A glycine closes the tail of the molybdopterin synthase sulfur carrier subunit from Gammaproteobacteria, the target of the antibody Fv examined here. Every structure and binding effect described is computed rather than measured.

Target sequence: MITVLFFAQTRELVGTDQVQVESRFTTVDALREHLAAQEGKWSLALEAGKLLAAVNQAIVPLDTKLNDGDEVAFFPPVTGG

Starting design: VH: QVQLQESGPGLVKPSETLSLTCTVSGFSIRFNYWQWVRQAPGKGLEWLGVIIVPAGPHYNTPFTSRLTISVDTSKNQFSLKLSSVTAADTAVYYCARSTYDGIAHWGQGTLVTVSS VL: EIVLTQSPDFQSVTPKEKVTITCRASQSVGSDLHWYQQKPDQSPKLLIKHASTLESGIPSRFSGSGSGTDFTLTINSLEAEDAATYYCQQAYDLPVTFGQGTKLEIK

Backbone model:
């Protein structure tokens, strides 16, 4: 299982602070795409262009490989630019 | 209702460390950006830095060597430490919730005076 | 660093008049610019977000306009309680910066 955390405006848009997902995604970006396919504001919240990701409290590129038990955080940059 | 309250000593001696705590109520500190802003008497607003738990702090350039911002999630608090202070650090210090949508939640501010 | 320059620094105004305050950015900030009101011995209060969106609870006599580098805060029919210092703030890039402030006084 992978724990996914949402912070700041990303958390507000998706309406939850975390979800648990199966460990079947190769990369952070694959996980992001899976979650973004849900209805509501999920696709807006997880749009790749300005989204930051952390794995086990370290900021990583979206193509970073995931392992079972990882903690993944998604959050926007603090600025709009 | 979200409330922020600064606390700490109002008087600090030159060369010592200024230390402040912001207590947050009505909102979880874990899931937001938190920032410090200060205002010298009769002057404008000066941004000091921001923190979010998964990424750690980002400091304004003049303060990178002296400023530490940290979070205590168990107490729902975040803090500021500014080392090697001088009279130029005398200001009202505000804690605030940082968002892309503007700063709607400010603490009341606390005056810190740096004097012998 | 994005510098925000406000005009004027100070203005003495008559109640019920229209007041215009400008903010110019040293580079484009898109619409990532916010306006604040600060009364003596008080925290800043958010008035306008994203250049033109009125914050909840703020009187409709306040409005904002502009994008890119040139922004305007307008107070239509000034009230006595509007005597304060006004700041623009960009949220486009780090570090976050504020304009130097515009102080409004009532004649």
């Amino acid at each position: 299982m992978i724990t996914v955390l949402f912070f700041a405006q990303t958390r507000e848009l998706v309406g939850t602070d975390q979800v648990q997902v199966e460990s079947r995604f190769t990369t952070v970006d694959a996980l992001r795409e899976h979650l973004a396919a849900q209805e509501g504001k999920w696709s807006l919240a997880l749009e790749a262009g300005k989204l930051l990701a952390a794995v086990n409290q370290a900021i990583v590129p979206l193509d970073t490989k995931l392992n079972d038990g990882d903690e993944v955080a998604f959050f926007p940059p603090v600025t709009g630019g | 209702q979200v409330q922020l309250q600064e606390s700490g000593p109002g008087l600090v001696k030159p060369s010592e460390t200024l230390s402040l705590t912001c207590t947050v109520s009505g909102f979880s500190i874990r899931f937001n950006y938190w920032q410090w802003v200060r205002q010298a008497p009769g002057k404008g607003l000066e941004w000091l830095g921001v923190i979010i738990v998964p990424a750690g702090p980002h400091y304004n350039t003049p303060f990178t060597s002296r400023l530490t911002i940290s979070v205590d999630t168990s107490k729902n608090q975040f803090s500021l430490k500014l080392s090697s202070v001088t009279a130029a650090d005398t200001a009202v210090y505000y804690c605030a919730r940082s968002t892309y949508d503007g700063i709607a939640h400010w603490g009341q501010g606390t005056l810190v005076t740096v004097s012998s | 660093e994005i510098v925000l320059t406000q005009s004027p620094d100070f203005q003495s105004v008559t109640p019920k008049e229209k007041v215009t305050i400008t903010c110019r950015a040293s580079q484009s900030v898109g619409s990532d610019l916010h306006w604040y009101q600060q009364k003596p011995d008080q925290s800043p209060k958010l008035l306008i977000k994203h250049a033109s969106t009125l914050e909840s609870g703020i009187p409709s006599r306040f409005s904002g306009s502009g994008s890119g580098t040139d922004f305007t805060l307008t107070i239509n029919s000034l009230e006595a309680e509007d005597a304060a210092t006004y700041y623009c703030q960009q949220a486009y890039d780090l570090p976050v910066t504020f304009g130097q402030g515009t102080k409004l006084e009532i004649k």

Antibody residues carry H: or L: for the heavy or light chain and are numbered sequentially along each; target residues have no prefix. Initially, CDR-L3 holds the tail from Val78 to Gly81, while the heavy chain covers the region around Phe7 and Phe75. Each variant is made from, and compared with, the best design so far, called the template.

The substitution L:Y92F removes the hydroxyl from a tyrosine that rests against Gly81 and hydrogen-bonds through its backbone to Thr79 and Gly81. The modeled complex suggests essentially unchanged binding, and the template stays. The Thr79 bond disappears but the Gly81 contacts persist, so the hydroxyl seems dispensable.

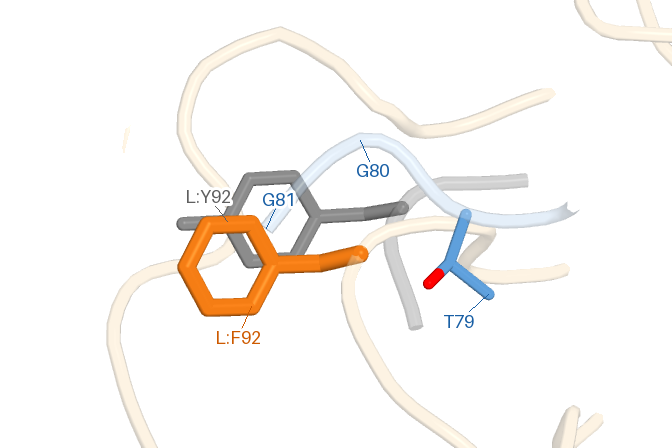
L:Y92F beside Thr79, Gly80 and Gly81, with the old side chain gray, the new one orange and target residues blue. In every panel, a dashed line is a polar contact in that particular model; the discussion ignores those that don't recur across predictions.

In CDR-H1, H:F31Y adds a hydroxyl to a phenylalanine that lies against Phe7, Arg11 and Asp17 and shares a backbone hydrogen bond with Ala8. Predicted affinity turns out lower. The variant cannot be placed reliably, perhaps because the ring's surroundings leave little room for a polar tip.

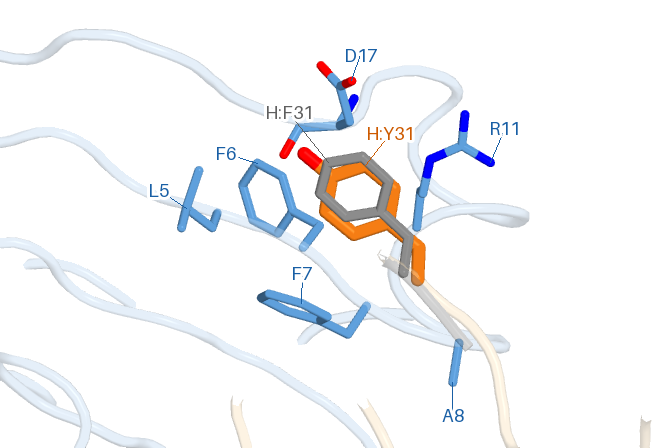
H:F31Y laid onto the template's pose near Phe7, Ala8, Arg11 and Asp17.

L:A91T enlarges a CDR-L3 alanine whose backbone bonds to that of Gly80. With it, the binder may well bind less avidly, according to the prediction. No dependable pose emerges; threonine's branch so near the main chain may disturb the backbone pairing.

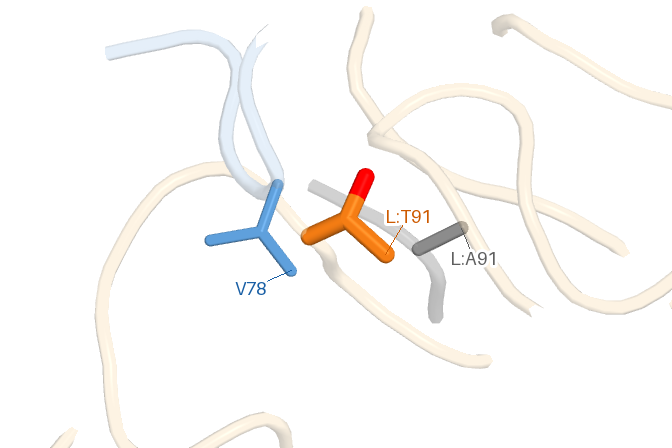
L:A91T with Val78.

In CDR-H2, H:I52L rearranges a side chain that contacts Phe7 and Phe75. The modeled complex suggests tighter binding, and this variant becomes the template. Leucine meets the same rings, so the gain probably reflects a better fit when the branch moves one carbon outward.

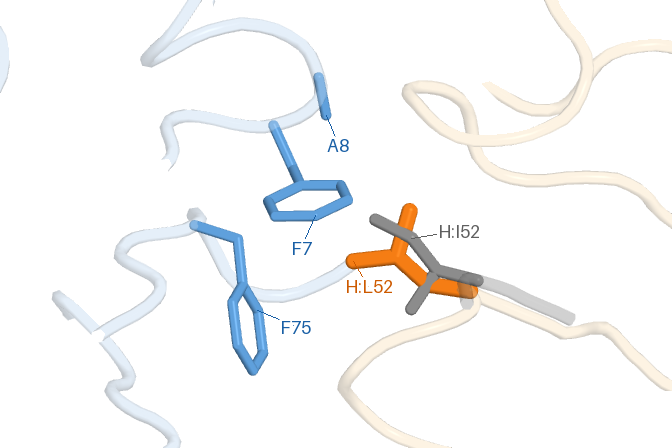
H:I52L with Phe7, Ala8 and Phe75.

H:Y33F alters a CDR-H1 tyrosine that nestles against Ala8, Pro77 and Val78 and hydrogen-bonds to the Pro76 backbone. Computed affinity turns out far lower, and the pose is uncertain. Since only the hydroxyl is removed, its hydrogen bond is probably an important anchor.

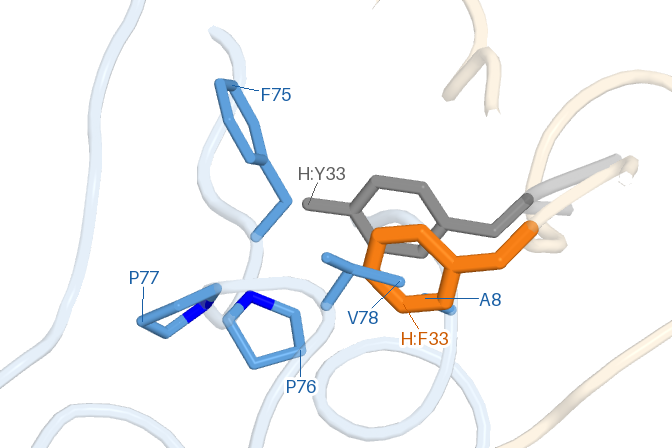
H:Y33F laid onto the template's pose near Ala8, Pro76, Pro77 and Val78.

In the same loop, H:R30H replaces an arginine that only grazes Leu5, Phe7 and Glu71. The binder is expected to bind much less avidly, with no well-defined pose. Such light contacts hardly explain the loss, although attraction between arginine and Glu71 may matter, and histidine is shorter and mostly neutral.

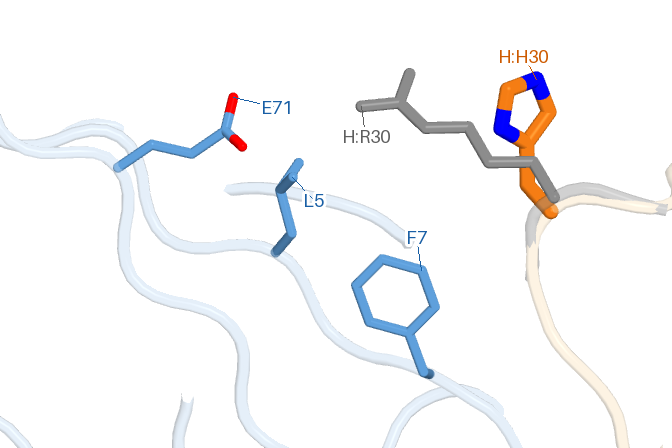
H:R30H laid onto the template's pose near Leu5, Phe7 and Glu71.

H:Y33I puts a branched aliphatic group in place of the ring that bonds to Pro76. The model suggests greatly loosened binding and offers no reliable arrangement. Hydrophobicity alone apparently cannot replace a flat ring tipped with a hydrogen-bond donor.

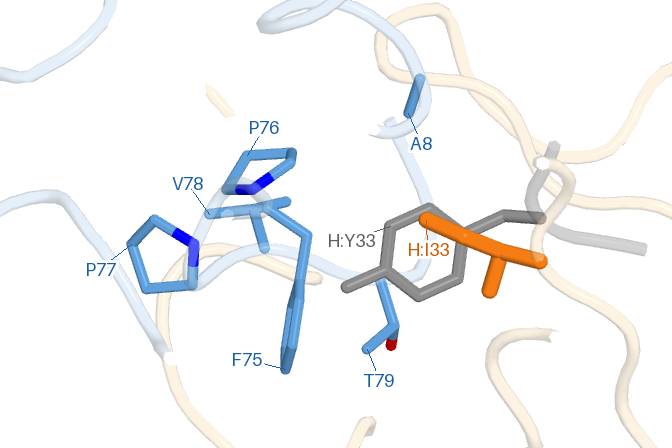
H:Y33I with Ala8 and the stretch from Phe75 to Thr79.

L:L94W exchanges the CDR-L3 leucine lying against Val78 and Thr79 for tryptophan. Predicted affinity falls sharply. The new contacts cannot be assigned with confidence, but the bulky indole plausibly crowds the tail.

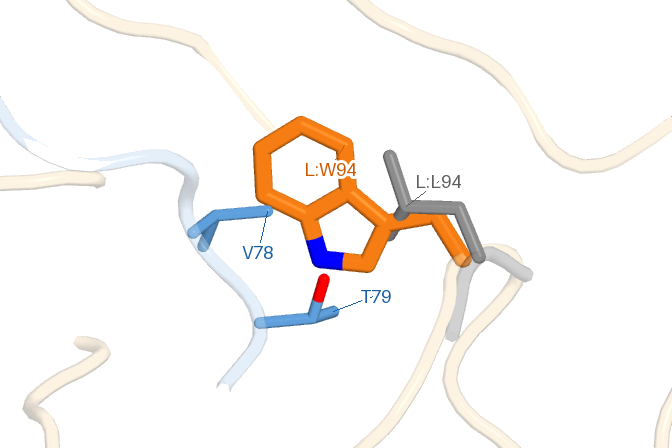
L:L94W laid onto the template's pose near Val78 and Thr79.

H:F31I trades the ring among Phe7, Arg11 and Asp17 for isoleucine. The binder is predicted to hold the target far less avidly, and its placement is unresolved. A branched side chain probably cannot reproduce the broad face that phenylalanine offers Phe7 and Arg11.

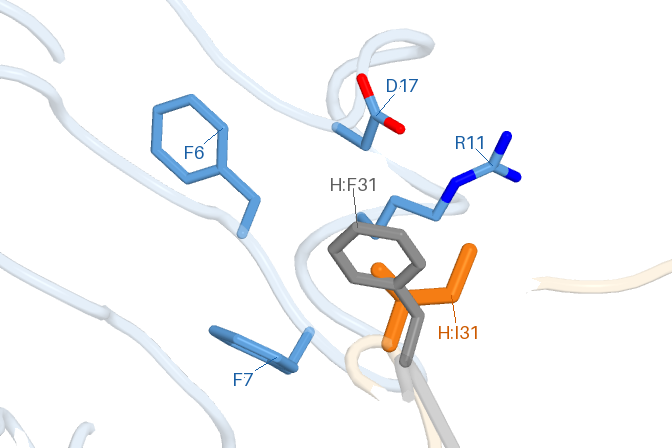
H:F31I with Phe6, Phe7, Arg11 and Asp17.

H:Y33R introduces a positive charge where tyrosine meets Ala8 and Pro76 through Val78. The calculation suggests much looser binding, without a settled pose. Arginine can donate hydrogen bonds, but its flexible, charged side chain seems ill suited to this largely nonpolar patch.

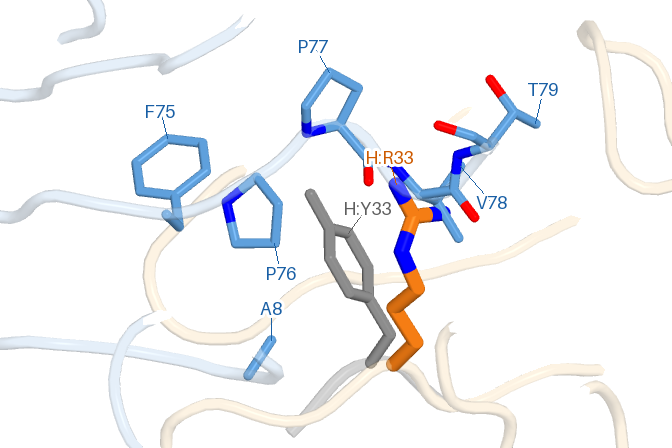
H:Y33R laid onto the template's pose near Ala8, Pro76, Pro77 and Val78.

L:L94V shortens the leucine beside Val78 and Thr79. Computed affinity turns out about the same, and the template keeps leucine. Valine merely brushes both residues, suggesting that this position tolerates lighter contact more readily than added bulk.

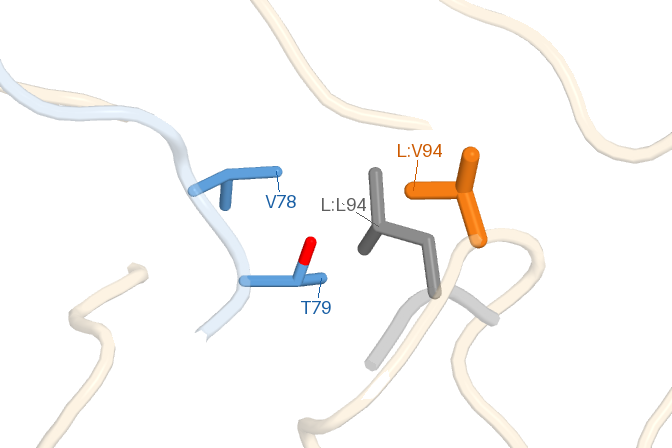
L:L94V with Val78 and Thr79.

L:A91N places an amide side chain on the residue paired with the Gly80 backbone. The binder is expected to bind much as before, so alanine stays. The Gly80 bond survives, and H:Tyr33 gains a hydrogen bond to the Val78 backbone. Asparagine is unbranched at its beta carbon, which supports shape rather than size as threonine's difficulty.

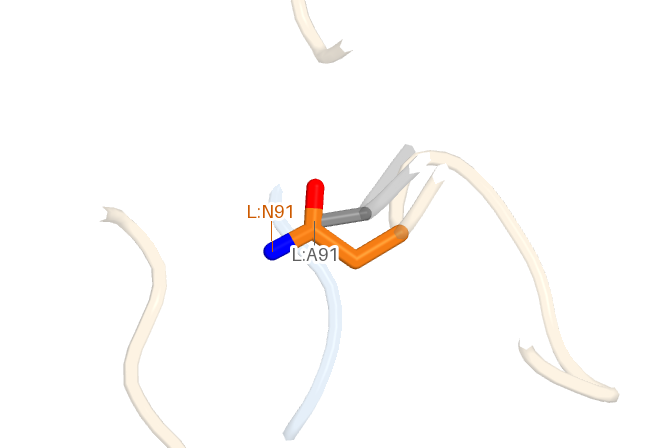
L:A91N, with no target residue close enough to be drawn.

H:F31S substitutes a small polar residue for the ring touching Phe7, Arg11 and Asp17. Modeling suggests far weaker binding and yields no trustworthy pose. Serine could in principle keep the backbone bond to Ala8, so lost ring packing is the likelier cause.

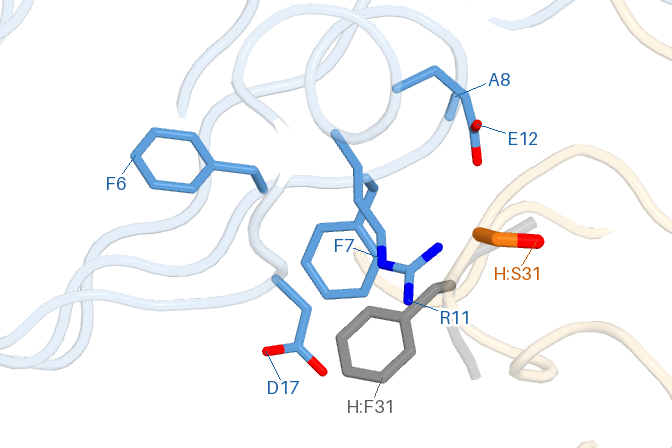
H:F31S with Phe7, Ala8, Arg11, Glu12 and Asp17.

H:L52Y sets an aromatic ring where leucine meets Phe7 and Phe75. Predicted affinity turns out lower. The antibody adopts a different pose, with the tyrosine against Ile59 and the target's own Leu52. The larger ring presumably fits poorly in the original space.

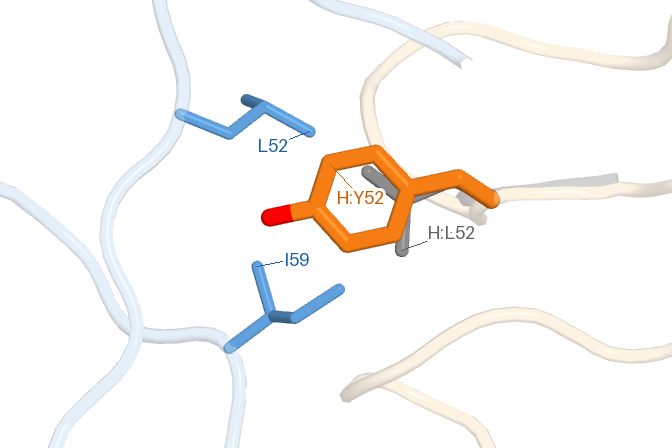
H:L52Y near the target's Leu52 and Ile59, with the old binder laid onto the new pose.

H:R30F makes a nonpolar residue of the arginine that skims Leu5, Phe7 and Glu71. The binder is predicted to bind much less avidly, and no clear pose is found. As with histidine, the loss of reach or positive charge may be responsible.

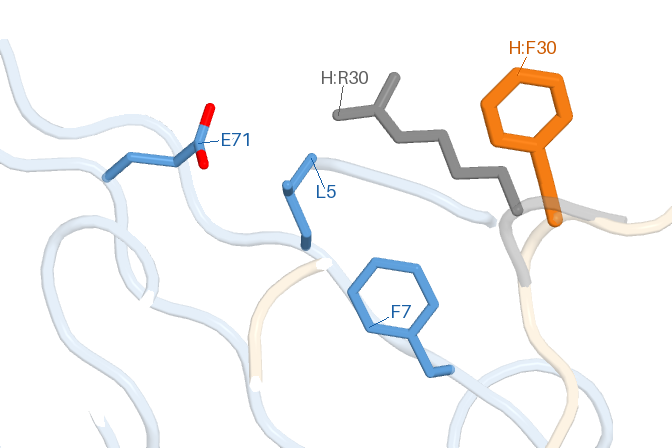
H:R30F with Leu5, Phe7 and Glu71.

H:N32E introduces a carboxylate at a CDR-H1 position with no consistent target contact. The modeled complex suggests much tighter binding, and the variant becomes the template. The glutamate lies near Glu12, where like charges should repel, so its contacts do not explain the gain. An indirect effect on the loop is possible.

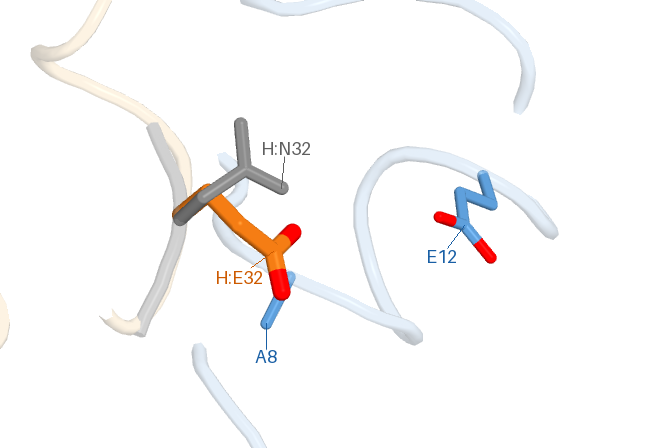
H:N32E with Ala8 and Glu12.

H:Y33V shrinks the tyrosine, which in this template touches Ala8, Pro77 and Val78 and bonds to the backbones of Pro76 and Val78. Computed affinity turns out far lower, with the pose left in doubt. Valine cannot make those bonds and is probably too short to preserve the packing.

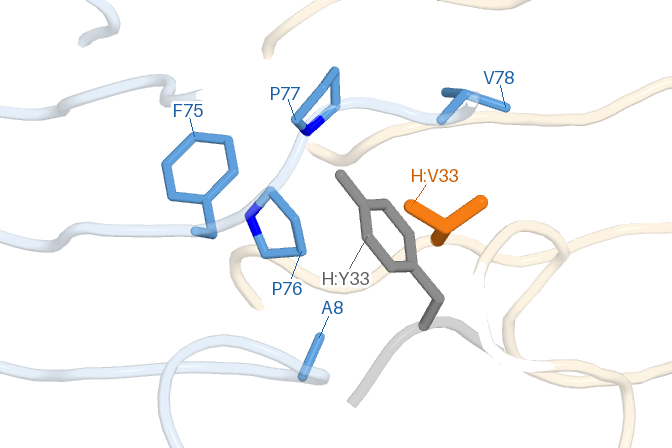
H:Y33V with Ala8 and the stretch from Phe75 to Val78.

The best design carries H:I52L and H:N32E. It is predicted to bind far better than the starting design, and its interface is modeled with moderate confidence.

Final design: VH: QVQLQESGPGLVKPSETLSLTCTVSGFSIRFEYWQWVRQAPGKGLEWLGVILVPAGPHYNTPFTSRLTISVDTSKNQFSLKLSSVTAADTAVYYCARSTYDGIAHWGQGTLVTVSS VL: EIVLTQSPDFQSVTPKEKVTITCRASQSVGSDLHWYQQKPDQSPKLLIKHASTLESGIPSRFSGSGSGTDFTLTINSLEAEDAATYYCQQAYDLPVTFGQGTKLEIK

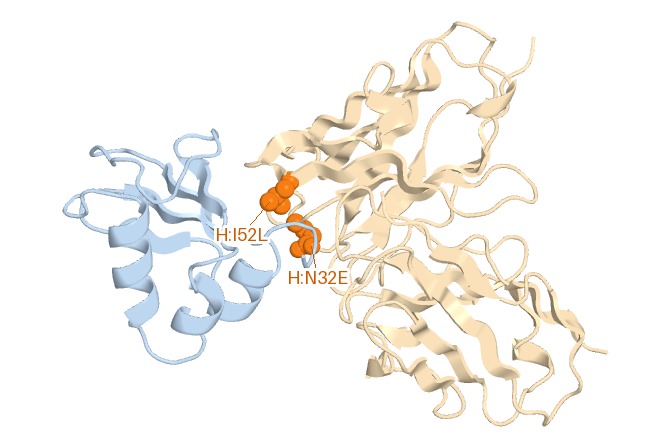
The whole final complex, with the target pale blue, the binder pale orange and the side chains changed by H:I52L and H:N32E as orange spheres.

For this target, the predictions favor a binder built around two aromatic residues in CDR-H1: H:Phe31 against Phe7, Arg11 and Asp17, and H:Tyr33 with its hydroxyl available to the backbone around Pro76. In the same loop they favor H:Arg30 and H:Glu32, although direct contacts account poorly for either preference. Against Phe7 and Phe75, H:Leu52 is preferred to both isoleucine and tyrosine. H:Pro54 and H:Ala55 also cover Phe75, H:Arg97 forms a salt bridge with Glu12, and H:Tyr100 lies against Thr79 and Gly80, but no variant tests these positions.

Along the tail, the predictions favor backbone hydrogen bonds to Gly80 and Gly81 and allow more freedom in the side chains: alanine or asparagine at L:91, tyrosine or phenylalanine at L:92, and leucine or valine at L:94. They argue against threonine at L:91, bulky rings at L:94 or H:52, a ring in place of H:Arg30, and even the addition or removal of one hydroxyl at H:Phe31 or H:Tyr33.